# Reading an antibody interface, swap by swap

The target is a glutathione S-transferase C-terminal domain-containing protein from Sphingomonadales: MAGFGSYDRVMDTLDGCLSSRDYVCGKRFTMADVYVGAAVDWGLQFETMPARDSFAAYAKRLRARDAYKRSTGAAGG

The starting antibody Fv, with heavy (H:) and light (L:) chains each numbered sequentially, is: VH: QVQLQQSGAELARPGASVKLSCKATGYDFLIGFIQWVKQRPGQGMEWIGAIDPLFGFTRYTQKFKGKATLTADKSSSTAFMQLRSLASEDSAVYYCARLPPPTQGVSADYWGQGTTLTVSS VL: QAVVTQESALTTSPGETVTLTCRSSTGAVTTSNHANWVQEKPDHLFTGLIGGTSNRTPGVPARFSGSLIGDKAALTITGAQTEDEAIYFCALLIKGVFVFGGGTKLTVL

Modelled complex:
């Protein structure tokens, strides 16, 4: 491999992962989503990642999770 | 404590290149982006770009494409900006600043102390 | 090319409430613009005050607050102090890049 397509391979792998899962490791939010979630959300907003349906859906799920925590859990903190 | 420690002042000649550094401590470097900003005397602030330390992907304001190159070293938690083909208009103070993830709670940005670059013949 | 506009200068007095605004040429400012407010004091002393529209940096005095007011981002200083005399920049995320305003010089007399 001449180094071309490594971006595309990362994006395709992540797309495949997030197309069949709510979160990186499956049905539950884990530390993997802290890392990947930050990168995907800013990546879509800075346009460093392609606007694929799985990425957009994933970012939307994470924003909904954070809004819920802020309205219920963060107030307790 | 979140801290961004920037490298020391640089003096360079026109046509040279310089590499500025921004070492992050007090948080997980791989969570969130690092942005870079230019300020010239009597000028406003200009956003140069940002880097994703996790994937290494970058975004630049159009003016700085071809001028600036952003990189990150995960093992040292350090972001870098290389400026090429230096000219007098590149003389400025350059800041790095953290961009925390908006989806995981938003903390305000922390700024480095700035690096002064002087380009003189 | 997006333009972010701030008042060039404002004057206030100690104990007064002052509001600085930040407008986008592309439309109403929303939380998606991730408004940032940065304070510059002499000798290039930059302090991040507010990020993500309203989130105060730890250690920043509570008299500083960020919000959206109408179509603009706003920085409000409730009970201004003489040490708040500074230049205040806002930045907005617009079409994938941050754009800075020209800065507001706040004088506290």
């Amino acid at each position: 491999m001449a180094g071309f397509g490594s971006y595309d391979r990362v994006m395709d792998t992540l797309d495949g992962c997030l197309s069949s899962r709510d979160y990186v490791c499956g049905k539950r939010f884990t530390m993997a989503d802290v890392y990947v979630g930050a990168a995907v959300d800013w990546g879509l907003q800075f346009e460093t990642m392609p606007a694929r349906d799985s990425f957009a859906a994933y970012a939307k799920r994470l924003r909904a999770r954070d809004a819920y925590k802020r309205s219920t859990g963060a107030a307790g903190g | 404590q979140v801290q961004l420690q920037q490298s020391g002042a640089e003096l360079a000649r026109p046509g040279a290149s310089v590499k500025l550094s921004c070492k992050a401590t007090g948080y997980d470097f791989l969570i969130g982006f690092i942005q870079w900003v230019k300020q010239r005397p009597g000028q406003g602030m200009e956003w140069i770009g940002a880097i994703d330390p996790l994937f290494g992907f970058t975004r630049y304001t159009q003016k700085f494409k071809g001028k600036a190159t952003l990189t990150a070293d995960k093992s040292s938690s350090t972001a870098f900006m290389q400026l090429r083909s230096l000219a007098s208009e590149d003389s400025a103070v350059y800041y790095c600043a953290r961009l925390p993830p908006p989806t995981q709670g938003v903390s305000a940005d922390y700024w480095g102390q700035g690096t002064t670059l002087t380009v003189s013949s | 090319q997006a333009v972010v506009t701030q008042e060039s200068a404002l004057t206030t007095s100690p104990g007064e409430t002052v509001t600085l605004t930040c407008r986008s040429s592309t439309g109403a400012v929303t939380t998606s613009n991730h408004a940032n407010w940065v304070q510059e004091k002499p000798d290039h002393l930059f302090t991040g005050l507010i990020g993500g529209t309203s989130n105060r940096t730890p250690g920043v005095p509570a008299r500083f607050s960020g919000s959206l007011i109408g179509d603009k981002a706003a920085l409000t200083i409730t009970g201004a102090q003489t040490e708040d005399e500074a230049i205040y920049f806002c930045a907005l995320l617009i079409k994938g890049v941050f754009v800075f305003g020209g800065g507001t010089k706040l004088t506290v007399l």

All structures and binding effects here are inferred by computation, and none has been observed experimentally.

## Around the target's Trp42 and Phe46

What happens if we make the swaps H:Ala50→Trp and H:Pro101→His? Predicted binding is reduced relative to the starting design, our baseline. Both larger side chains reach more target residues (written without a prefix): the tryptophan adds Thr48 to its Phe46 contact, and the histidine hydrogen-bonds to Tyr68. But H:Arg59 loses its salt bridge to Glu47, which may outweigh those gains.

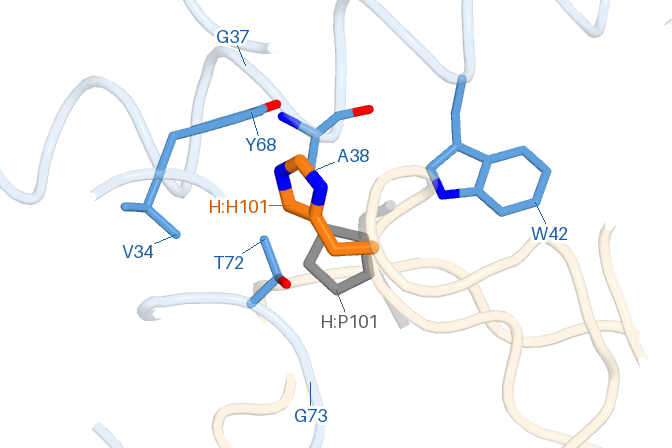
H:Pro101→His near Ala38, Tyr68 and Thr72, with the old side chain gray, the new one orange and the target's residues blue. The close-ups each come from a single predicted structure, whose polar contacts are dashed; the text goes by what most predictions agree on, which may be fewer bonds.

Suppose we try two serines instead, H:Phe33→Ser and H:Gln104→Ser? Predicted binding is essentially unchanged, and the baseline stays. H:Ser33 still touches Trp42 but no longer Phe46, while position H:104 gives up hydrogen bonds to Val34 and Asp66. Those contacts appear dispensable at this stage.

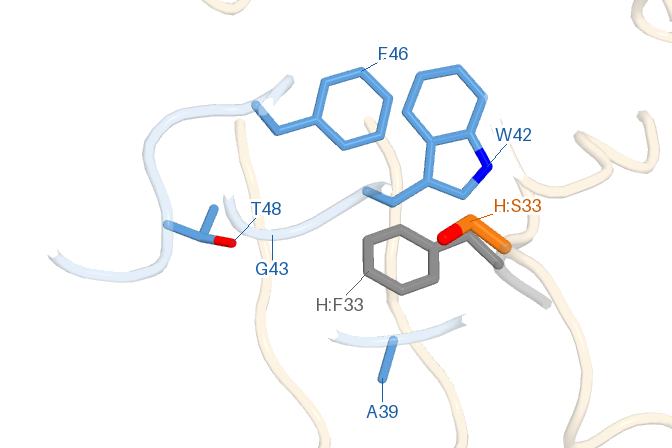
H:Phe33→Ser beside Trp42 and Phe46.

How about H:Leu99→Thr with L:His34→Arg? The predicted effect is positive, and both swaps enter the baseline. The smaller threonine in CDR-H3 stays against Trp42 but leaves Phe46, which H:Gln35 now touches. L:Arg34 hydrogen-bonds to Gln45, whereas the histidine rested on Trp42. That polar partnership may help, though we cannot separate the two swaps.

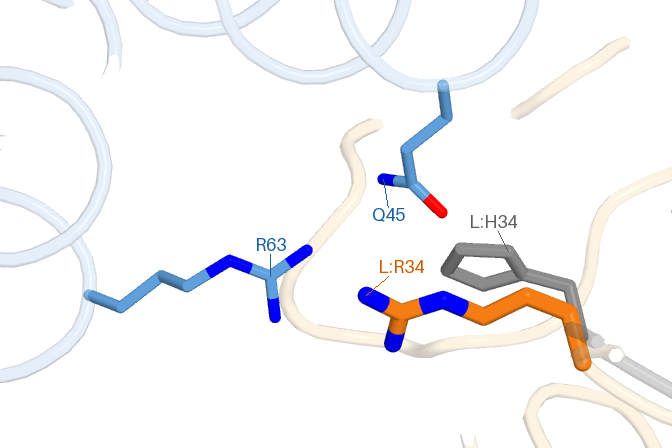
L:His34→Arg near Gln45 and Arg63, with the old binder laid onto the new pose.

## Across the heavy-chain loops

What follows from H:Gln35→Lys and H:Phe57→Ile? Predicted binding is sharply reduced, and no reliable pose emerges. In the baseline, the glutamine lies against Phe46 and the phenylalanine covers Tyr7 and Met11. A charge beside an aromatic ring could be costly, as could the shorter reach of isoleucine.

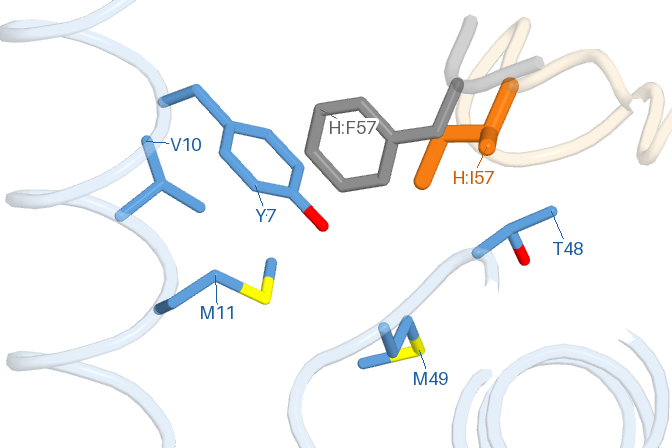
H:Phe57→Ile near Tyr7 and Met11.

Now, what would you expect of H:Leu30→Lys and H:Thr99→Ser? This candidate's predicted effect is negative. The lysine still lies on Tyr35, and the serine keeps Trp42, even adding a backbone hydrogen bond. However, H:Gln35 leaves Phe46 and H:Pro102 yields Ala38 to its neighbor, so threonine's methyl group may help organize the local packing.

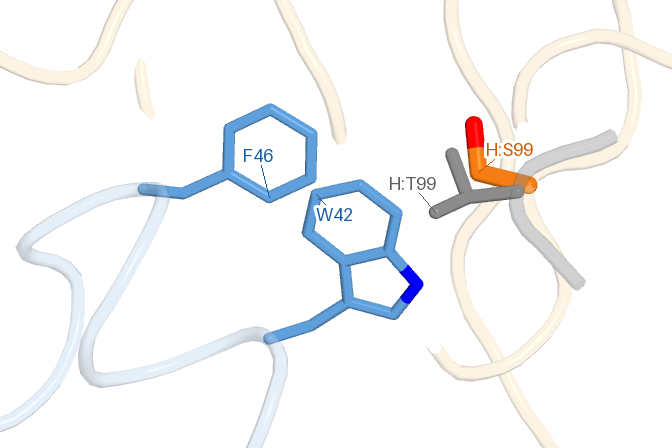
H:Thr99→Ser beside Trp42 and Phe46.

Where do H:Asp52→Arg and H:Thr103→Ile take us? To greatly reduced predicted binding. The aspartate only grazes Ala39, while the long arginine reaches Trp42 and the Thr72 backbone. Isoleucine cannot make threonine's side-chain hydrogen bond, and the link from H:103 to Thr72 disappears. The binder shifts, pulling H:Asp28 and H:Leu30 off Tyr35.

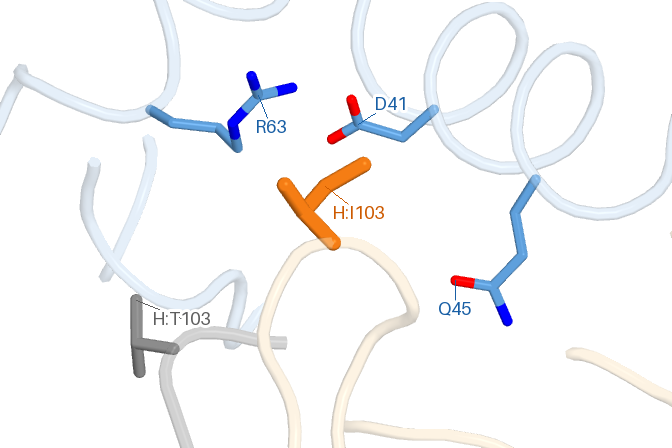
H:Thr103→Ile near Asp41, Gln45 and Arg63, with the old binder laid onto the new pose.

And if we replace two charged residues, with H:Asp28→Asn and H:Arg59→Trp? The predicted effect is strongly negative, leaving the placement uncertain. The baseline aspartate hydrogen-bonds to Tyr35, and the arginine binds both Glu47 and the Phe46 backbone. Tryptophan cannot form that salt bridge, a plausible but unisolated cause.

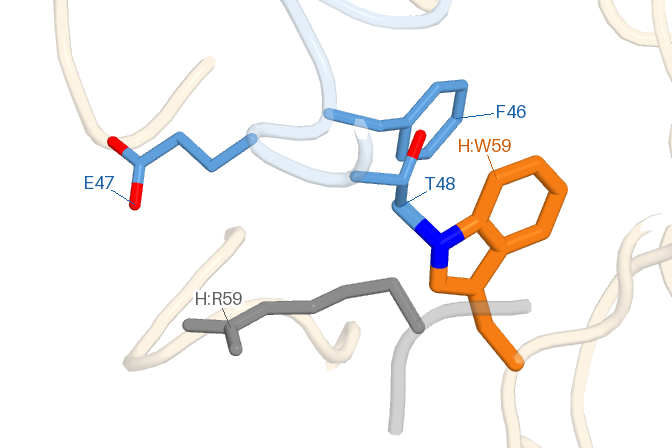
H:Arg59→Trp near Phe46, Glu47 and Thr48.

## CDR-H1 and the tip of CDR-H3

How does a candidate with H:Phe33→Tyr and H:Pro102→Ser fare? Its predicted binding is much reduced. The tyrosine still finds Trp42 and Phe46, but in a different pose. Proline fits against Ala38, Asp41 and Trp42, whereas serine merely brushes Gln45. The proline ring probably both fills space and holds the loop's shape.

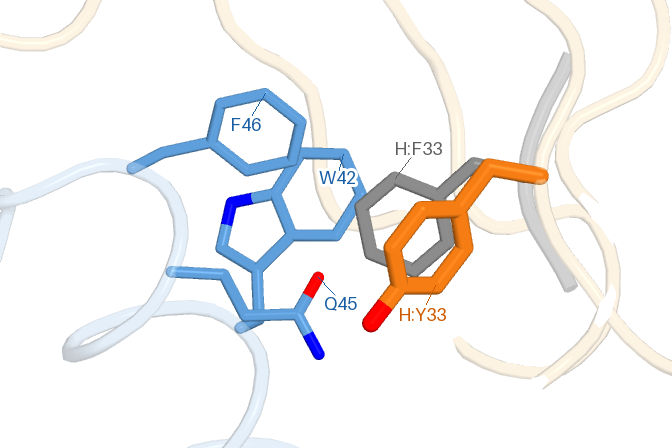
H:Phe33→Tyr near Trp42, Gln45 and Phe46, with the old binder laid onto the new pose.

What about H:Ile31→Pro with H:Pro102→Asn? Again the predicted effect is strongly negative. The binder docks differently: position H:31 trades Val34 and Tyr35 for Gly73, and the asparagine hardly reaches Arg63. Two nonpolar contact sites are lost together, and moving a proline between loops may distort both.

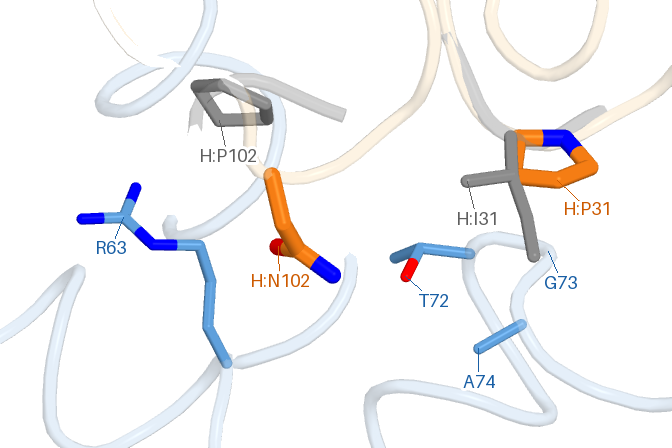
H:Pro102→Asn and H:Ile31→Pro near Arg63, Thr72 and Gly73, with the old binder laid onto the new pose.

## The light-chain edge and its heavy-chain partners

What do H:Leu30→Thr and L:Arg34→Met do? Predicted binding is heavily reduced, with no dependable pose to inspect. Threonine offers Tyr35 less nonpolar surface than leucine, and methionine cannot reproduce arginine's hydrogen bond to Gln45. Either might explain the result.

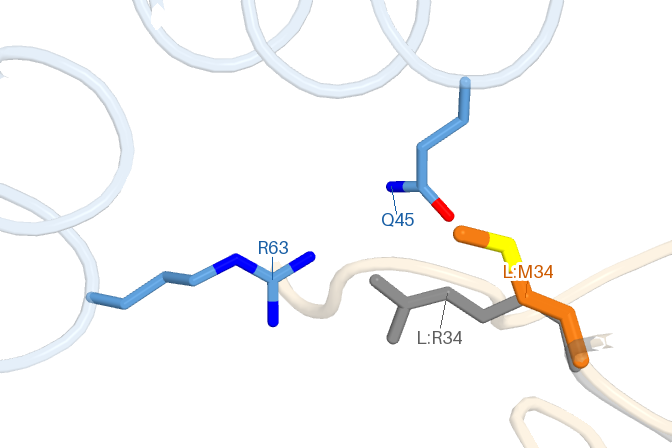
L:Arg34→Met near Gln45 and Arg63, with the variant laid onto the earlier design's pose.

Do H:Val106→Ala and L:Gly96→Leu matter, when the original residues only skim the target? They have a large negative predicted effect. The alanine loses touch with Trp42, while the leucine presses against Glu47, whose salt bridge to H:Arg59 disappears. Glycine may be leaving room for that charged pair.

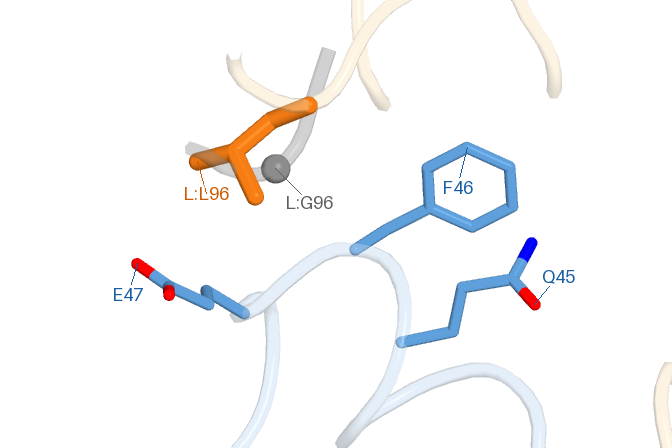
L:Gly96→Leu near Gln45, Phe46 and Glu47.

What comes of H:Leu54→Phe with L:Arg34→His? Predicted binding is improved, making this candidate the baseline. Leucine touches only Tyr35, but the broader phenylalanine also covers Val36 and Ala39, a nonpolar stretch of helix suited to a ring. Nearby, H:Phe55 and H:Phe57 pick up Met49. The restored histidine keeps the hydrogen bond to Gln45, so that bond does not require arginine.

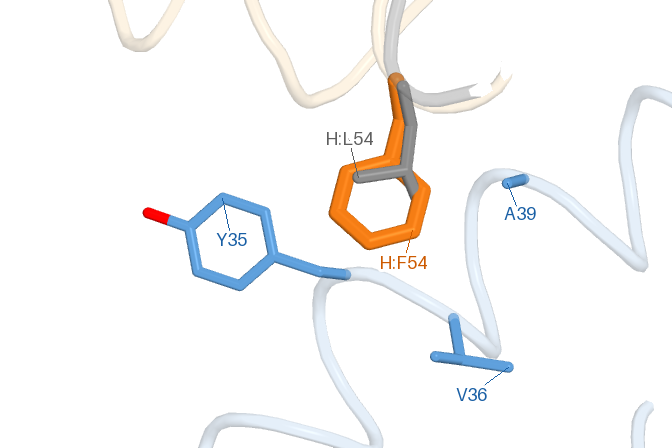
H:Leu54→Phe beside Tyr35, Val36 and Ala39.

In CDR-L3, what is the effect of L:Leu93→Tyr and L:Gly96→Asp? Predicted binding is severely reduced. The tyrosine gains a hydrogen bond to the Phe46 backbone but drops leucine's contact with Gln45, and H:Trp47 leaves Phe46. The aspartate brings a negative charge close to Glu47. Repulsion is plausible, although the earlier leucine suggests that bulk at L:96 could also be a problem.

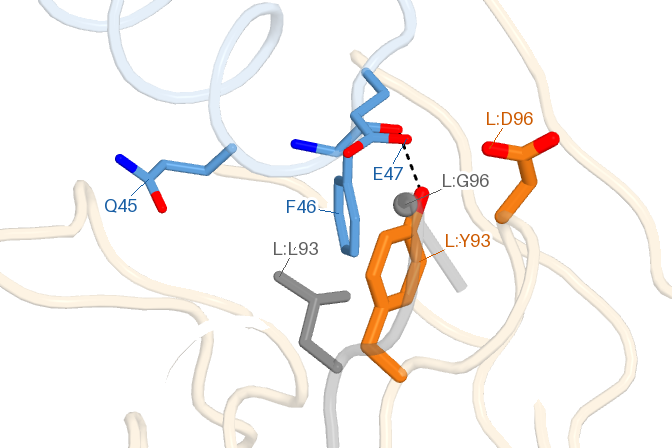
L:Leu93→Tyr and L:Gly96→Asp near Gln45, Phe46 and Glu47.

## The Tyr35 helix and its surroundings

Turning to CDR-H2, what would H:Phe55→Tyr and H:Thr58→Val bring? A steep reduction in predicted binding. Phenylalanine lies on Ala39 and Met49, while tyrosine keeps Ala39 but hydrogen-bonds to the Tyr35 backbone. Position H:58 is marginal either way. The pose shifts and H:Asp28 loses Tyr35, perhaps because the added hydroxyl needs a partner that its nonpolar site cannot supply.

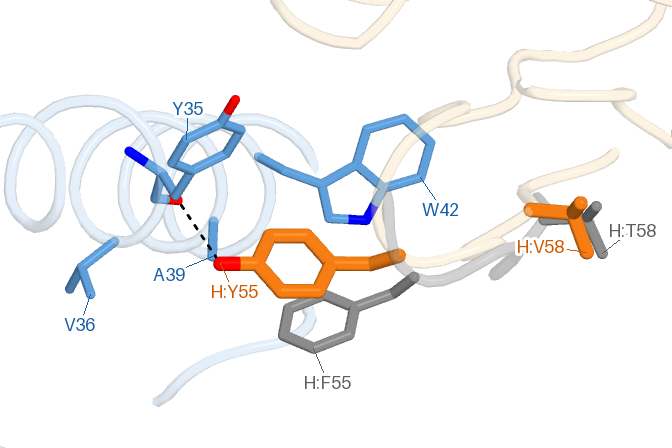
H:Phe55→Tyr and H:Thr58→Val near Tyr35, Ala39 and Trp42, with the old binder laid onto the new pose.

What if we try H:Asp28→Met and H:Val106→Ile? The predicted effect is positive, and both swaps are carried forward. Methionine gives up the hydrogen bond to Tyr35 but still lies against it, keeps the backbone bond to Ala75 and reaches Met31. Isoleucine retains valine's partners, Trp42, Gln45 and Phe46, with one more carbon. Fuller nonpolar packing at either site could explain the gain.

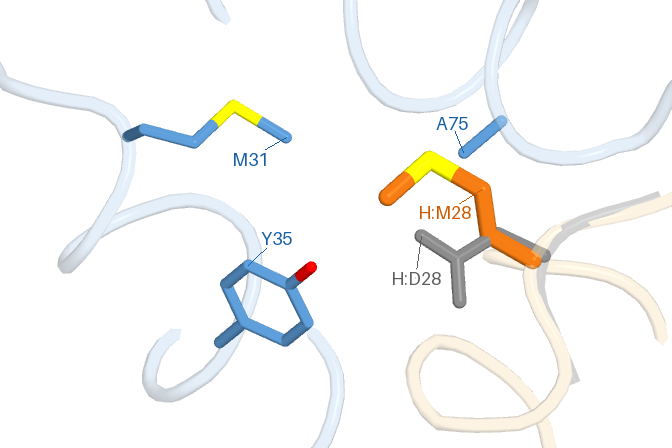
H:Asp28→Met beside Met31, Tyr35 and Ala75.

How do H:Met28→Asp and L:Phe98→Tyr compare with that baseline? Predicted binding is reduced. The Tyr35 hydrogen bond returns, but the Met31 contact goes, as do those of H:Ile31 with Val34 and H:Phe55 with Val10. L:Tyr98 stays on Phe46. This fits a preference for methionine at H:28, although the tyrosine's hydroxyl may share the blame.

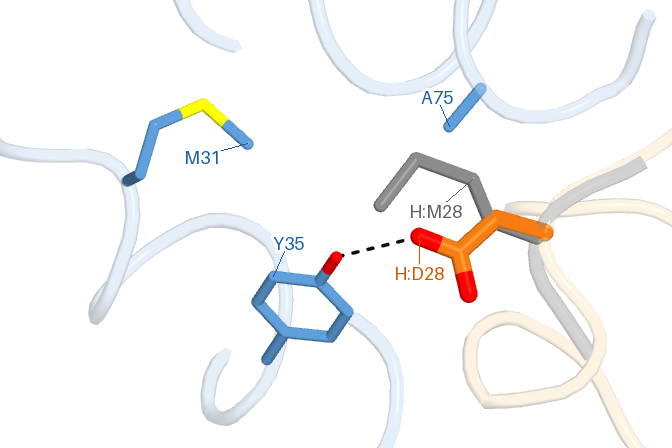
H:Met28→Asp beside Met31, Tyr35 and Ala75.

And what of H:Ile31→Lys with H:Pro102→Tyr? The predicted effect is strongly negative. The lysine abandons Val34, Tyr35 and Ala75 for Arg70 and Gly73. The tyrosine spreads over Arg63, Tyr68 and Lys69, leaving proline's place beside Trp42. The pose slides and H:Met28 loses Tyr35, so the new contacts apparently fail to compensate for the old fit.

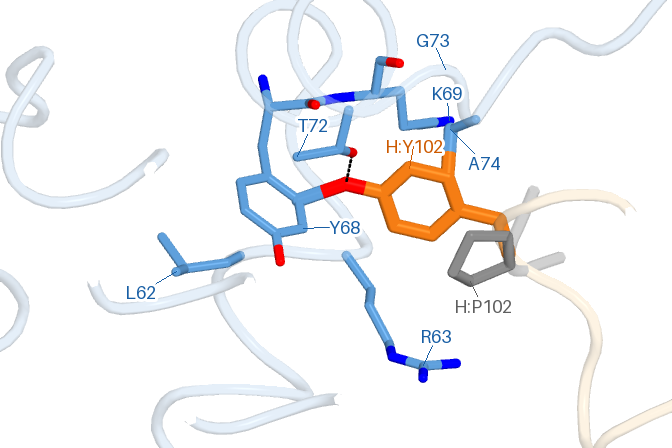
H:Pro102→Tyr near Arg63, Tyr68, Lys69 and Thr72, with the old binder laid onto the new pose.

## What this target wants

The best design carries H:Asp28→Met, H:Leu54→Phe, H:Leu99→Thr and H:Val106→Ile. Its predicted binding is greatly improved over the start, and its interface is modelled with confidence: VH: QVQLQQSGAELARPGASVKLSCKATGYMFLIGFIQWVKQRPGQGMEWIGAIDPFFGFTRYTQKFKGKATLTADKSSSTAFMQLRSLASEDSAVYYCARTPPPTQGISADYWGQGTTLTVSS VL: QAVVTQESALTTSPGETVTLTCRSSTGAVTTSNHANWVQEKPDHLFTGLIGGTSNRTPGVPARFSGSLIGDKAALTITGAQTEDEAIYFCALLIKGVFVFGGGTKLTVL

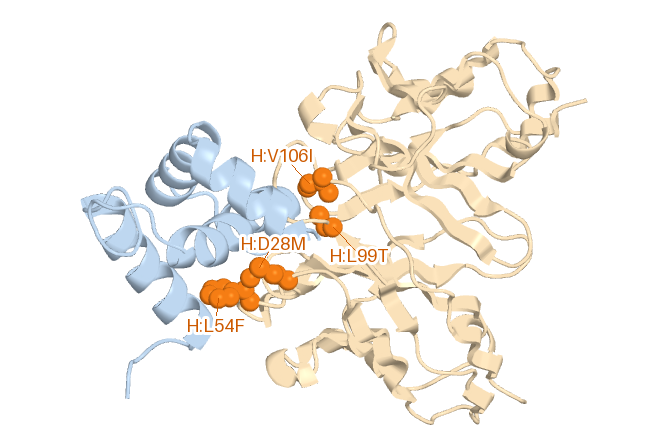
The whole final complex, with the target pale blue, the binder pale orange and the side chains that differ from the start as orange spheres.

The predictions favor nonpolar cover over two aromatic patches. Around Tyr35, that means methionine at H:28, aliphatic side chains at H:30 and H:31, and phenylalanine at H:54, with H:Phe55 and H:Phe57 extending the cover to Val10, Met11 and Met49. Around Trp42 and Phe46, they favor compact H:Thr99 and H:Pro102, with hydrophobic support from H:Trp47, H:Ile106, L:Leu93 and L:Phe98. At the polar rim, they favor H:Arg59 paired with Glu47 and a hydrogen-bonding side chain at L:34 for Gln45.

They disfavor bulk or negative charge at L:96, replacing H:Pro102, and putting charges or hydroxyls into the nonpolar cover around Tyr35. Because every candidate carries two swaps, these preferences remain inferences. Throughout, an extra hydrogen bond seems a poor trade when it disturbs the packing on either aromatic patch.